The starting design was a 65-residue minibinder that laid two helices across the β-strands of a bacterial ester cyclase.

Target sequence: MSEANKRTLLTLNKVVWNTGDVSRIGDFIHEDFIADYRPQGSLHQGLEDARKMVRGAHETFQDFHEEMHDVLAEGDRVVAHFTISGRQVGDWGAVSPTGKLLRYEEMAIFHFKDGKIVYQRGLVDNLRALYQRGSDAPETNPPSPRTNPEITRLQQSL

Starting binder sequence: MSEPPTPEEYPRRRQRLFNLGVRFLEKKDSMSDEDVHRAFDLFTKILDGEDYDEDLLDEYERVLN

Modelled complex:
Amino acid sequence: MSEANKRTLLTLNKVVWNTGDVSRIGDFIHEDFIADYRPQGSLHQGLEDARKMVRGAHETFQDFHEEMHDVLAEGDRVVAHFTISGRQVGDWGAVSPTGKLLRYEEMAIFHFKDGKIVYQRGLVDNLRALYQRGSDAPETNPPSPRTNPEITRLQQSL
Amino acid sequence: MSEPPTPEEYPRRRQRLFNLGVRFLEKKDSMSDEDVHRAFDLFTKILDGEDYDEDLLDEYERVLN
């Protein structure tokens, strides 16, 4: 059960989030889905909103990518730590496109129902720095966190 | 609470939760099943809260040593 939930999350990441292809999103995300990123973000409900989240990510960020670092499952819950990257070519909320490479870390919790994700909530690292704009400074992204070898092995078996 | 957190204080509590979450994932294989369950519950509870309660953050850190 919990091992299957890890595989479902990693497969969703590979097949949907990292490709932008939303056609199979219902294989991984429950019809009663809620993603709650308030107060800094939005509340998303249902499969169509889930599709909009994925499409929105790829519209906002050229070369959008989520790199999974670690995943822990217990019962029907999963916690994941990952890095999001991409070049901002679209509006990101109220922030106009900068054309610069952006990298930031997120931790998210996922709740599962009937083998599918029914709830998601994320926590973005260093949020204040991500809201800074207009800097002429060169890209100063920190090194990527280490990836747990178990996650690398699981991803290779998908 | 008599006063809401300031904007500067609020990002600090959120960053603290993130840092503790990373520590949890780094230590999980050396923790007892009971402590993993408790850390998981605390992370979820704090993240679902609106003000990132400092007492809960202190408890979470104690579970993680």

On the binder's first helix, Arg14, Leu17 and Phe18 gathered around target Leu123, while Phe24, Leu25 and Lys28 met target Leu72. On the second, Phe40 rested against target Leu72, Glu74, Arg77, Val78 and Val79. Salt bridges bordered this largely hydrophobic surface, joining binder Lys28, Asp41 and Asp48 to target Asp70, Arg77 and Arg121, respectively.

All structures and outcomes described here were predicted by computation, and none was tested experimentally. Each trial was compared with the parent sequence, the best design up to that point, and its mutations were kept only if it ranked higher.

## Trial 1: Asp48Gly

Asp48Gly removed a second-helix side chain that hydrogen-bonded to target Tyr119 and paired with target Arg121. Predicted affinity was essentially unchanged. Glycine only grazed that arginine, which suggests that the aspartate's polar bonds gave little net benefit, as is common where water competes for them.

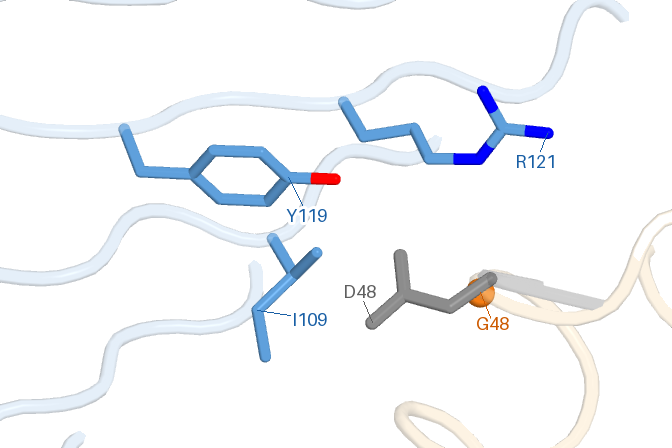
Asp48Gly near target Ile109, Tyr119 and Arg121, with the old side chain in gray, the new residue in orange and target residues in blue. Throughout, dashed lines are the polar contacts of just the one model drawn; the text follows the consensus of the predictions, so the two can differ.

## Trial 2: Leu17Ile

Binder Leu17, on the first helix, leaned on target Leu123. Exchanging it for its isomer through Leu17Ile was computed to be unfavorable. Isoleucine kept that contact, but binder Gln15 lost its hydrogen bond to the target Asn126 backbone, and binder Phe43 left target Leu123. A β-branched side chain suits helices less well and may have disturbed the neighboring packing.

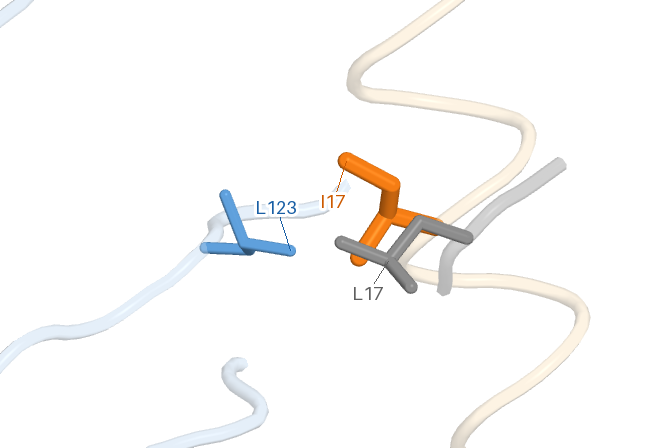
Leu17Ile beside target Leu123.

## Trial 3: Arg14Asp, Phe40Trp and Asp48Tyr

Arg14Asp reversed a charge beside target Leu123, Phe40Trp enlarged the ring against target Leu72 and Val79, and Asp48Tyr replaced the partner of target Arg121. The combination ranked lower. Tryptophan nevertheless reached target Ala73 and Ile109, and tyrosine hydrogen-bonded to target His111. The added contacts did not explain the decline, and no single mutation could be blamed.

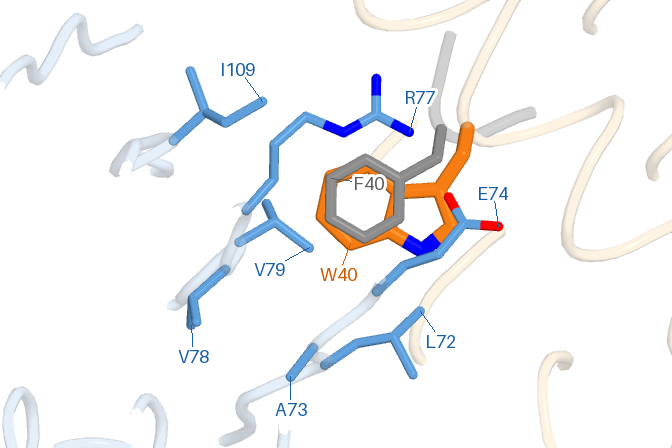
Phe40Trp among target Leu72, Ala73, Val79 and Ile109.

## Trial 4: Asp48Glu

Asp48Glu lengthened by one methylene group the acidic side chain bonded to target Tyr119 and Arg121. This design ranked higher and became the parent sequence. Glutamate gave up the salt bridge, lay against target Tyr119 and hydrogen-bonded to target His111. Its extra reach probably let the carboxylate find a better-placed partner.

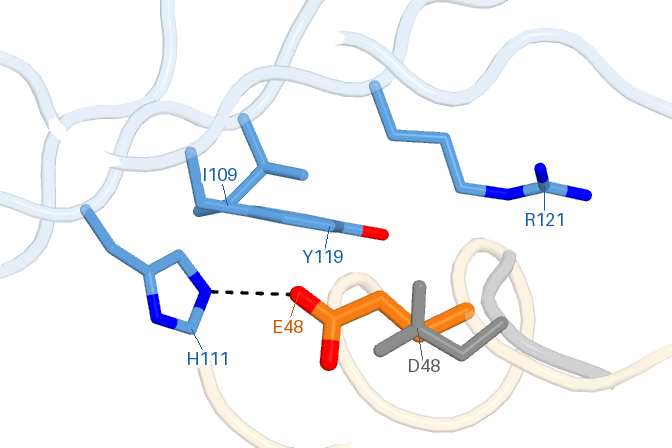
Asp48Glu with target His111, Tyr119 and Arg121.

## Trial 5: Arg14Ser

Arg14Ser shortened a first-helix residue that rested on target Leu123. The ranking hardly moved. Serine nearly lost the contact, and in a shifted pose binder Met1 met target Trp17 and Glu66. Either the arginine contributed little or the new contacts offset its loss.

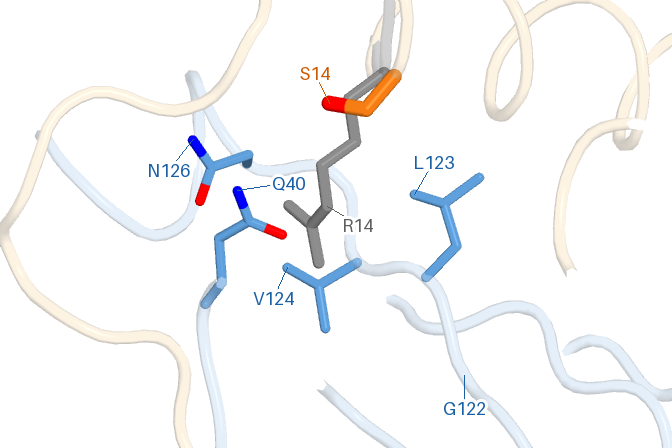
Arg14Ser near target Leu123 and Asn126.

## Trial 6: Arg14Trp, Leu25His and Phe40Trp

Arg14Trp and Phe40Trp put large rings at positions touching target Leu123 and Val79, respectively, while Leu25His replaced a leucine nestled against target Leu72, His81 and Met107. Predicted affinity was far lower. The binder shifted, with its His25 hydrogen-bonding to target Asp70 and its Trp40 to target Glu74. Added bulk, or a polar ring on a hydrophobic patch, may have outweighed those bonds.

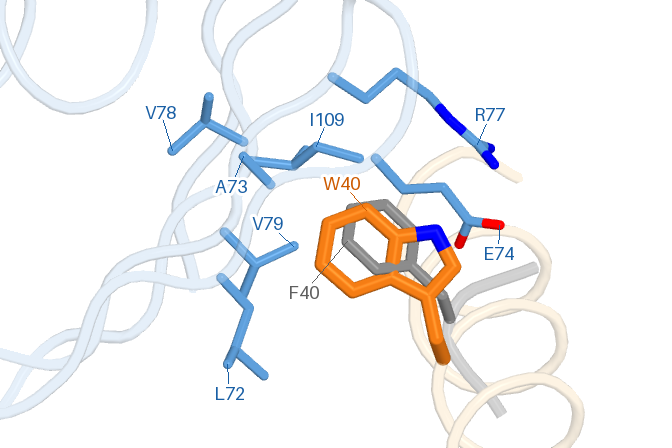
Phe40Trp with target Leu72, Glu74, Arg77 and Val79.

## Trial 7: Pro11Val

Binder Pro11 sat early in the first helix and had no lasting contact with the target. Pro11Val was computed to be neutral. Valine made no lasting contact either, and because proline is tolerated near the start of a helix, there was probably little strain to relieve.

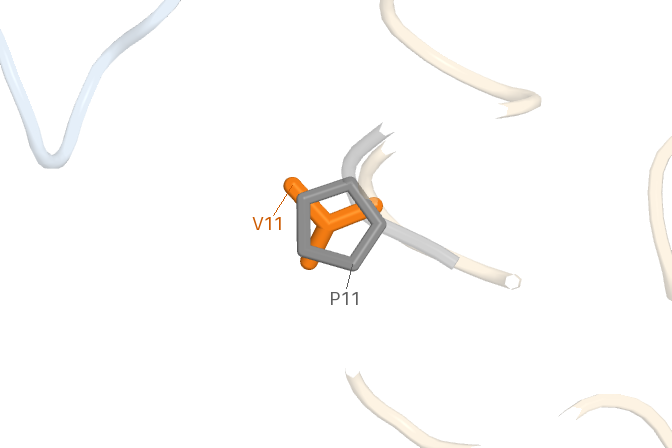
Pro11Val, with no target residue near enough to be drawn.

## Trial 8: His37Leu, Phe40Trp and Asp41Trp

His37Leu, Phe40Trp and Asp41Trp altered one stretch of the second helix, where histidine hydrogen-bonded to target Glu74, phenylalanine covered target Val79 and aspartate paired with target Arg77. Together they were expected to hurt severely. No reliable binding arrangement emerged, so new contacts could not be assigned. Bulky nonpolar groups may have been a poor match for this charged border.

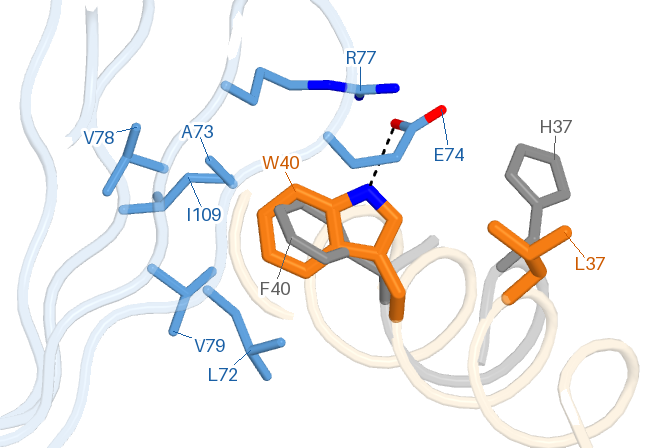
Phe40Trp and His37Leu with target Leu72, Glu74 and Arg77.

## Trial 9: Phe40Ile

Phe40Ile substituted a smaller aliphatic group for the ring that spanned target Leu72, Val78, Val79 and Ile109. The variant ranked about level with the parent sequence. After a shift in pose, isoleucine still touched target Leu72, Glu74, Arg77 and Val79. Nonpolar packing therefore seemed sufficient here, even without an aromatic ring.

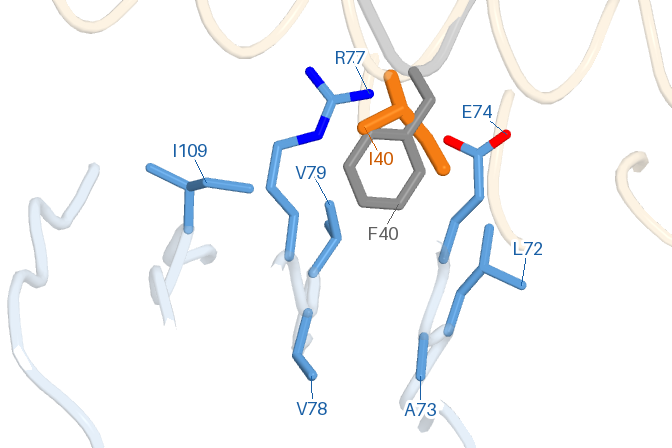
Phe40Ile among target Leu72, Glu74, Arg77 and Val79.

## Trial 10: Tyr10Asn, Arg14Gln and His37Ala

Tyr10Asn changed a loop residue lying on target Pro39, Arg14Gln changed a neighbor of target Leu123, and His37Ala removed the hydrogen bond to target Glu74. Predicted affinity stayed about the same. The repositioned binder formed hydrogen bonds from Asn10 to the target Val124 backbone and from Gln14 to target Gln40. The histidine's bond appeared dispensable, at least alongside these changes.

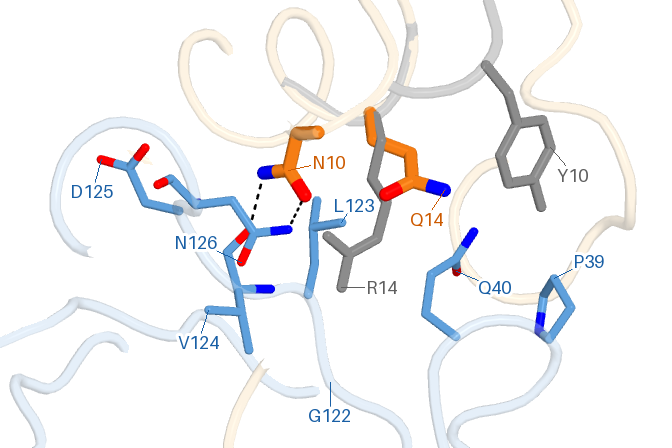
Arg14Gln and Tyr10Asn near target Pro39, Gln40, Leu123 and Val124.

## Trial 11: Val22Leu, Leu47Phe and Glu48Arg

Val22Leu extended a residue that skimmed target His81 and Met107, Leu47Phe enlarged one against target Ile109, Arg121 and Leu123, and Glu48Arg reversed the charge bonded to target His111. The set was computed to be unfavorable. Both larger hydrophobic residues made broader contact, but the bond to target His111 disappeared. That loss, or a positive charge near target Arg121, may have been responsible, although crowding was also possible.

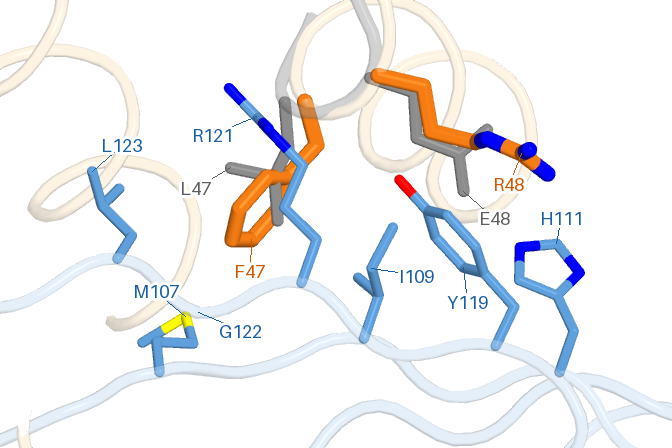
Leu47Phe and Glu48Arg with target Ile109, His111, Tyr119 and Arg121.

## Trial 12: Phe18Arg, Leu47Asp and Glu48Phe

Phe18Arg and Leu47Asp introduced charges where nonpolar residues had covered target Met107, Ile109 and Leu123, and Glu48Phe removed the partner of target His111. The design ranked far lower. In the altered pose, binder Arg18 paired with target Asp125, binder Asp47 had no stable contact, and binder Phe48 occupied the surface the leucine had vacated. A carboxylate likely suited that surface poorly, though its effect was not isolated.

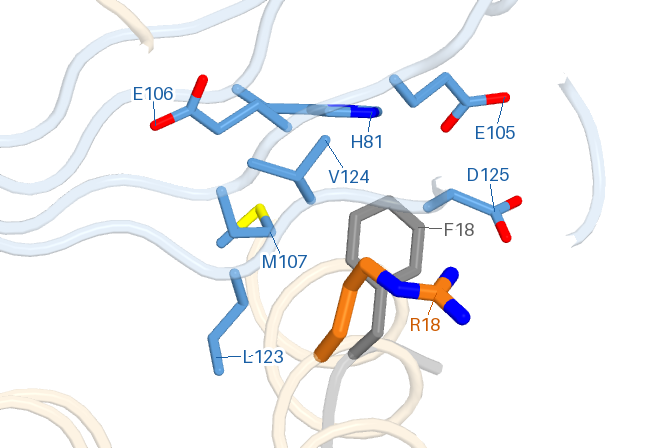
Phe18Arg beside target Met107, Leu123 and Asp125.

## Trial 13: Phe18Ile, Leu25Asn and Phe40Trp

Phe18Ile and Leu25Asn shrank first-helix residues that both touched target Met107, while Phe40Trp expanded the ring over target Val79. Predicted affinity was much lower. Asparagine hydrogen-bonded to target His81, tryptophan moved toward target His81 and Met107, and binder Phe24 and Lys28 came away from target Leu72. The redistribution of bulk and polarity probably displaced the helices from their hydrophobic footing.

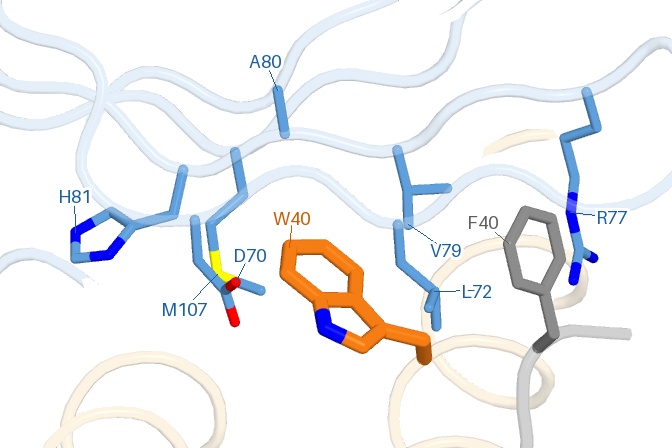
Phe40Trp with target Leu72, Val79, His81 and Met107.

## Trial 14: Gly21Phe, Thr44Val and Glu48Phe

Gly21Phe added a ring where the first helix just brushed target Met107. It came with Thr44Val, next to target Ile109, and Glu48Phe, next to target His111. The result was computed to be strongly unfavorable, and the binder could not be placed with confidence. There may have been no room for a ring at the glycine position, but no trial tested that alone.

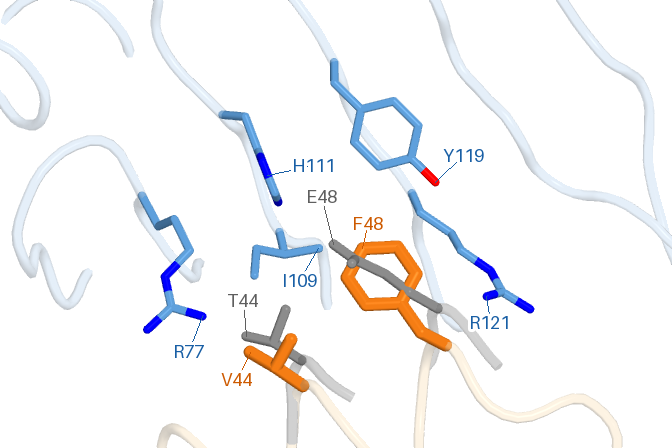
Glu48Phe and Thr44Val with target Ile109, His111 and Tyr119.

## Trial 15: Phe40Tyr

Phe40Tyr added a hydroxyl to the ring seated among target Leu72, Val78, Val79 and Ile109. This mutation was expected to hurt greatly. Tyrosine hydrogen-bonded to the backbone of target Arg77 and Val78 but no longer packed against target Val78 or Ile109. Those bonds probably failed to repay the cost of stripping water from the hydroxyl and fitting it into a snug site.

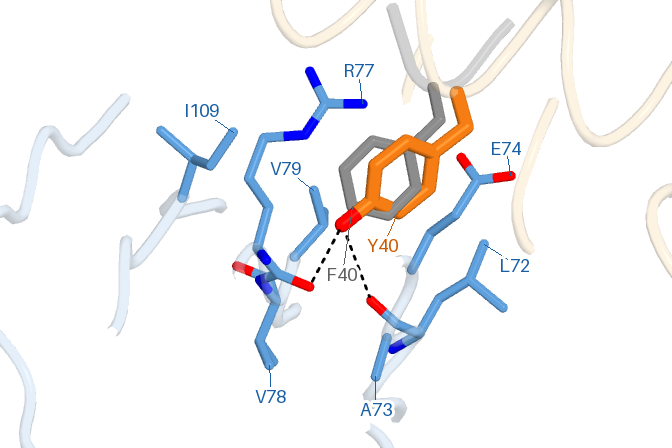
Phe40Tyr among target Arg77, Val78, Val79 and Ile109.

## Trial 16: His37Tyr

His37Tyr enlarged the second-helix residue that lay against target Glu74 and hydrogen-bonded to it. The variant ranked far lower. Tyrosine kept the packing without the bond, yet alanine had also lacked that bond in trial 10 with no net penalty. The larger ring may have fitted poorly, but the contacts alone did not explain the drop.

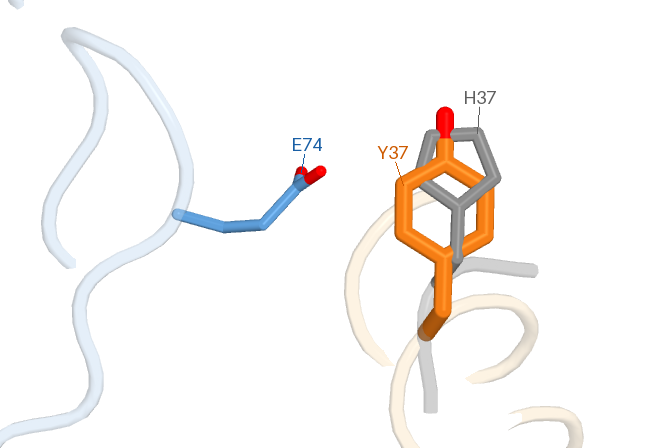
His37Tyr beside target Glu74.

## Trial 17: Glu34Ala, Thr44Ala and Glu50Gly

Glu34Ala, on the second helix, and Glu50Gly, in the following loop, removed acidic groups with no persistent target contact, while Thr44Ala trimmed a residue touching target Ile109. Predicted affinity was higher, and all three mutations entered the parent sequence. The binder shifted so that its Glu48 gained contact with target Ile109 as its Phe40 lost it, and its Ala44 and Gly50 touched the target only lightly. Less negative charge facing an acidic target, alanine's preference for helices, or room to settle could each have contributed.

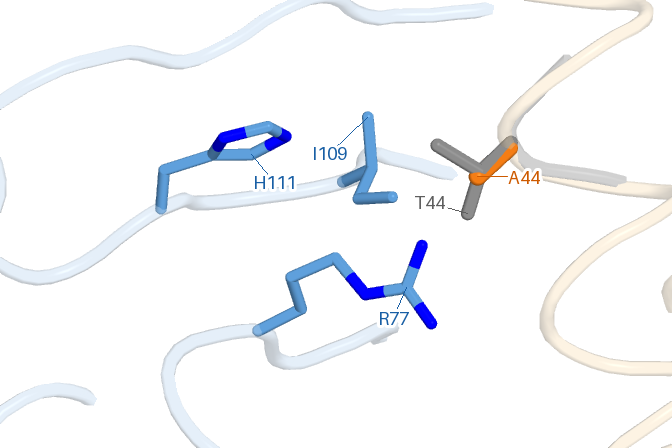
Thr44Ala near target Arg77, Ile109 and His111.

## Trial 18: Glu3Pro, Phe18Lys and His37Lys

Glu3Pro altered a tail residue touching target Tyr37 and Trp92, Phe18Lys replaced the ring over target Met107 and Leu123, and His37Lys replaced the partner of target Glu74. The ranking was much the same. Proline lost its position's contacts, and binder Lys37 sat near the like charge of target Arg77. Binder Lys18 kept much of the ring's packing and formed a salt bridge with target Glu105, so its long carbon chain may have stood in for phenylalanine.

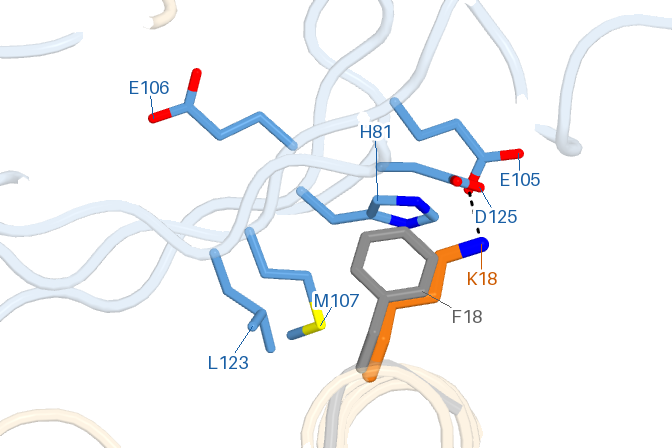
Phe18Lys with target Glu105, Met107 and Leu123.

## Trial 19: Phe40Gln

Phe40Gln put a polar amide in place of the ring against target Leu72, Arg77 and Val79. The change was computed to be unfavorable. Glutamine hydrogen-bonded to the target Leu72 backbone but packed only against target Val79. As with tyrosine, a backbone bond seemed a poor exchange for nonpolar contact.

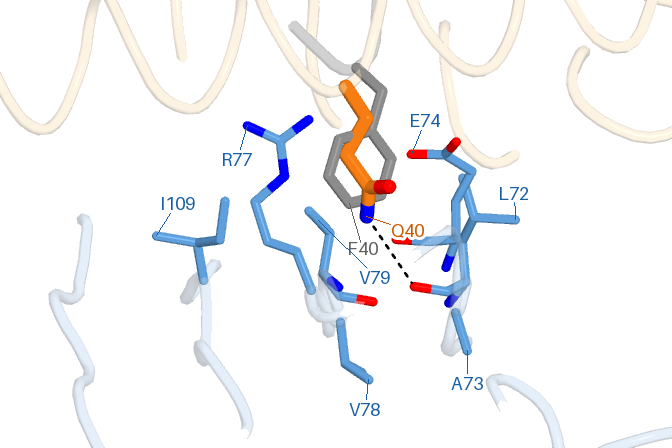
Phe40Gln among target Leu72, Arg77 and Val79.

## The final design and the target's preferences

The best design came from trial 17 and ranked higher than the start, carrying Glu34Ala, Thr44Ala, Asp48Glu and Glu50Gly. Its interface was predicted with confidence and included contacts from the binder's N-terminal tail to target Trp17, Phe64 and Trp92.

Final binder sequence: MSEPPTPEEYPRRRQRLFNLGVRFLEKKDSMSDADVHRAFDLFAKILEGGDYDEDLLDEYERVLN

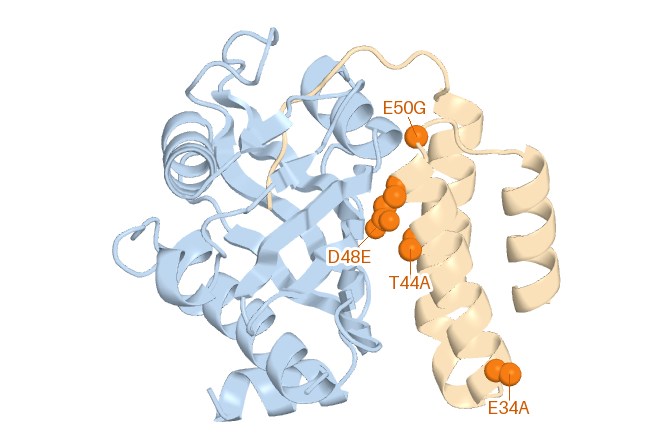
The final complex, with the target in pale blue, the binder in pale orange and side chains that differ from the start as orange spheres.

The predictions favored a hydrophobic binder face, formed by Leu17, Phe18, Phe24, Leu25, Phe40, Phe43 and Leu47, over target Leu72, Val79, Met107, Ile109 and Leu123. The evidence was clearest at binder position 40, where phenylalanine or isoleucine served, tyrosine and glutamine ranked lower, and tryptophan appeared only in unfavorable combinations. Binder position 17 preferred leucine to isoleucine, while position 18 tolerated lysine in one combination.

Around that face, the predictions favored glutamate at binder position 48, within reach of target His111, and small, uncharged residues at binder positions 34, 44 and 50, taken as a group. The salt bridges from binder Lys28 and Asp41 remained, though neither was tested alone. The changes to avoid were a polar group at binder position 40 and tyrosine at 37, and, on the weaker evidence of combined mutations, polar residues at 25 or 47 and bulk at 21. Extra hydrogen bonds were generally not favored when they came at the expense of the hydrophobic fit.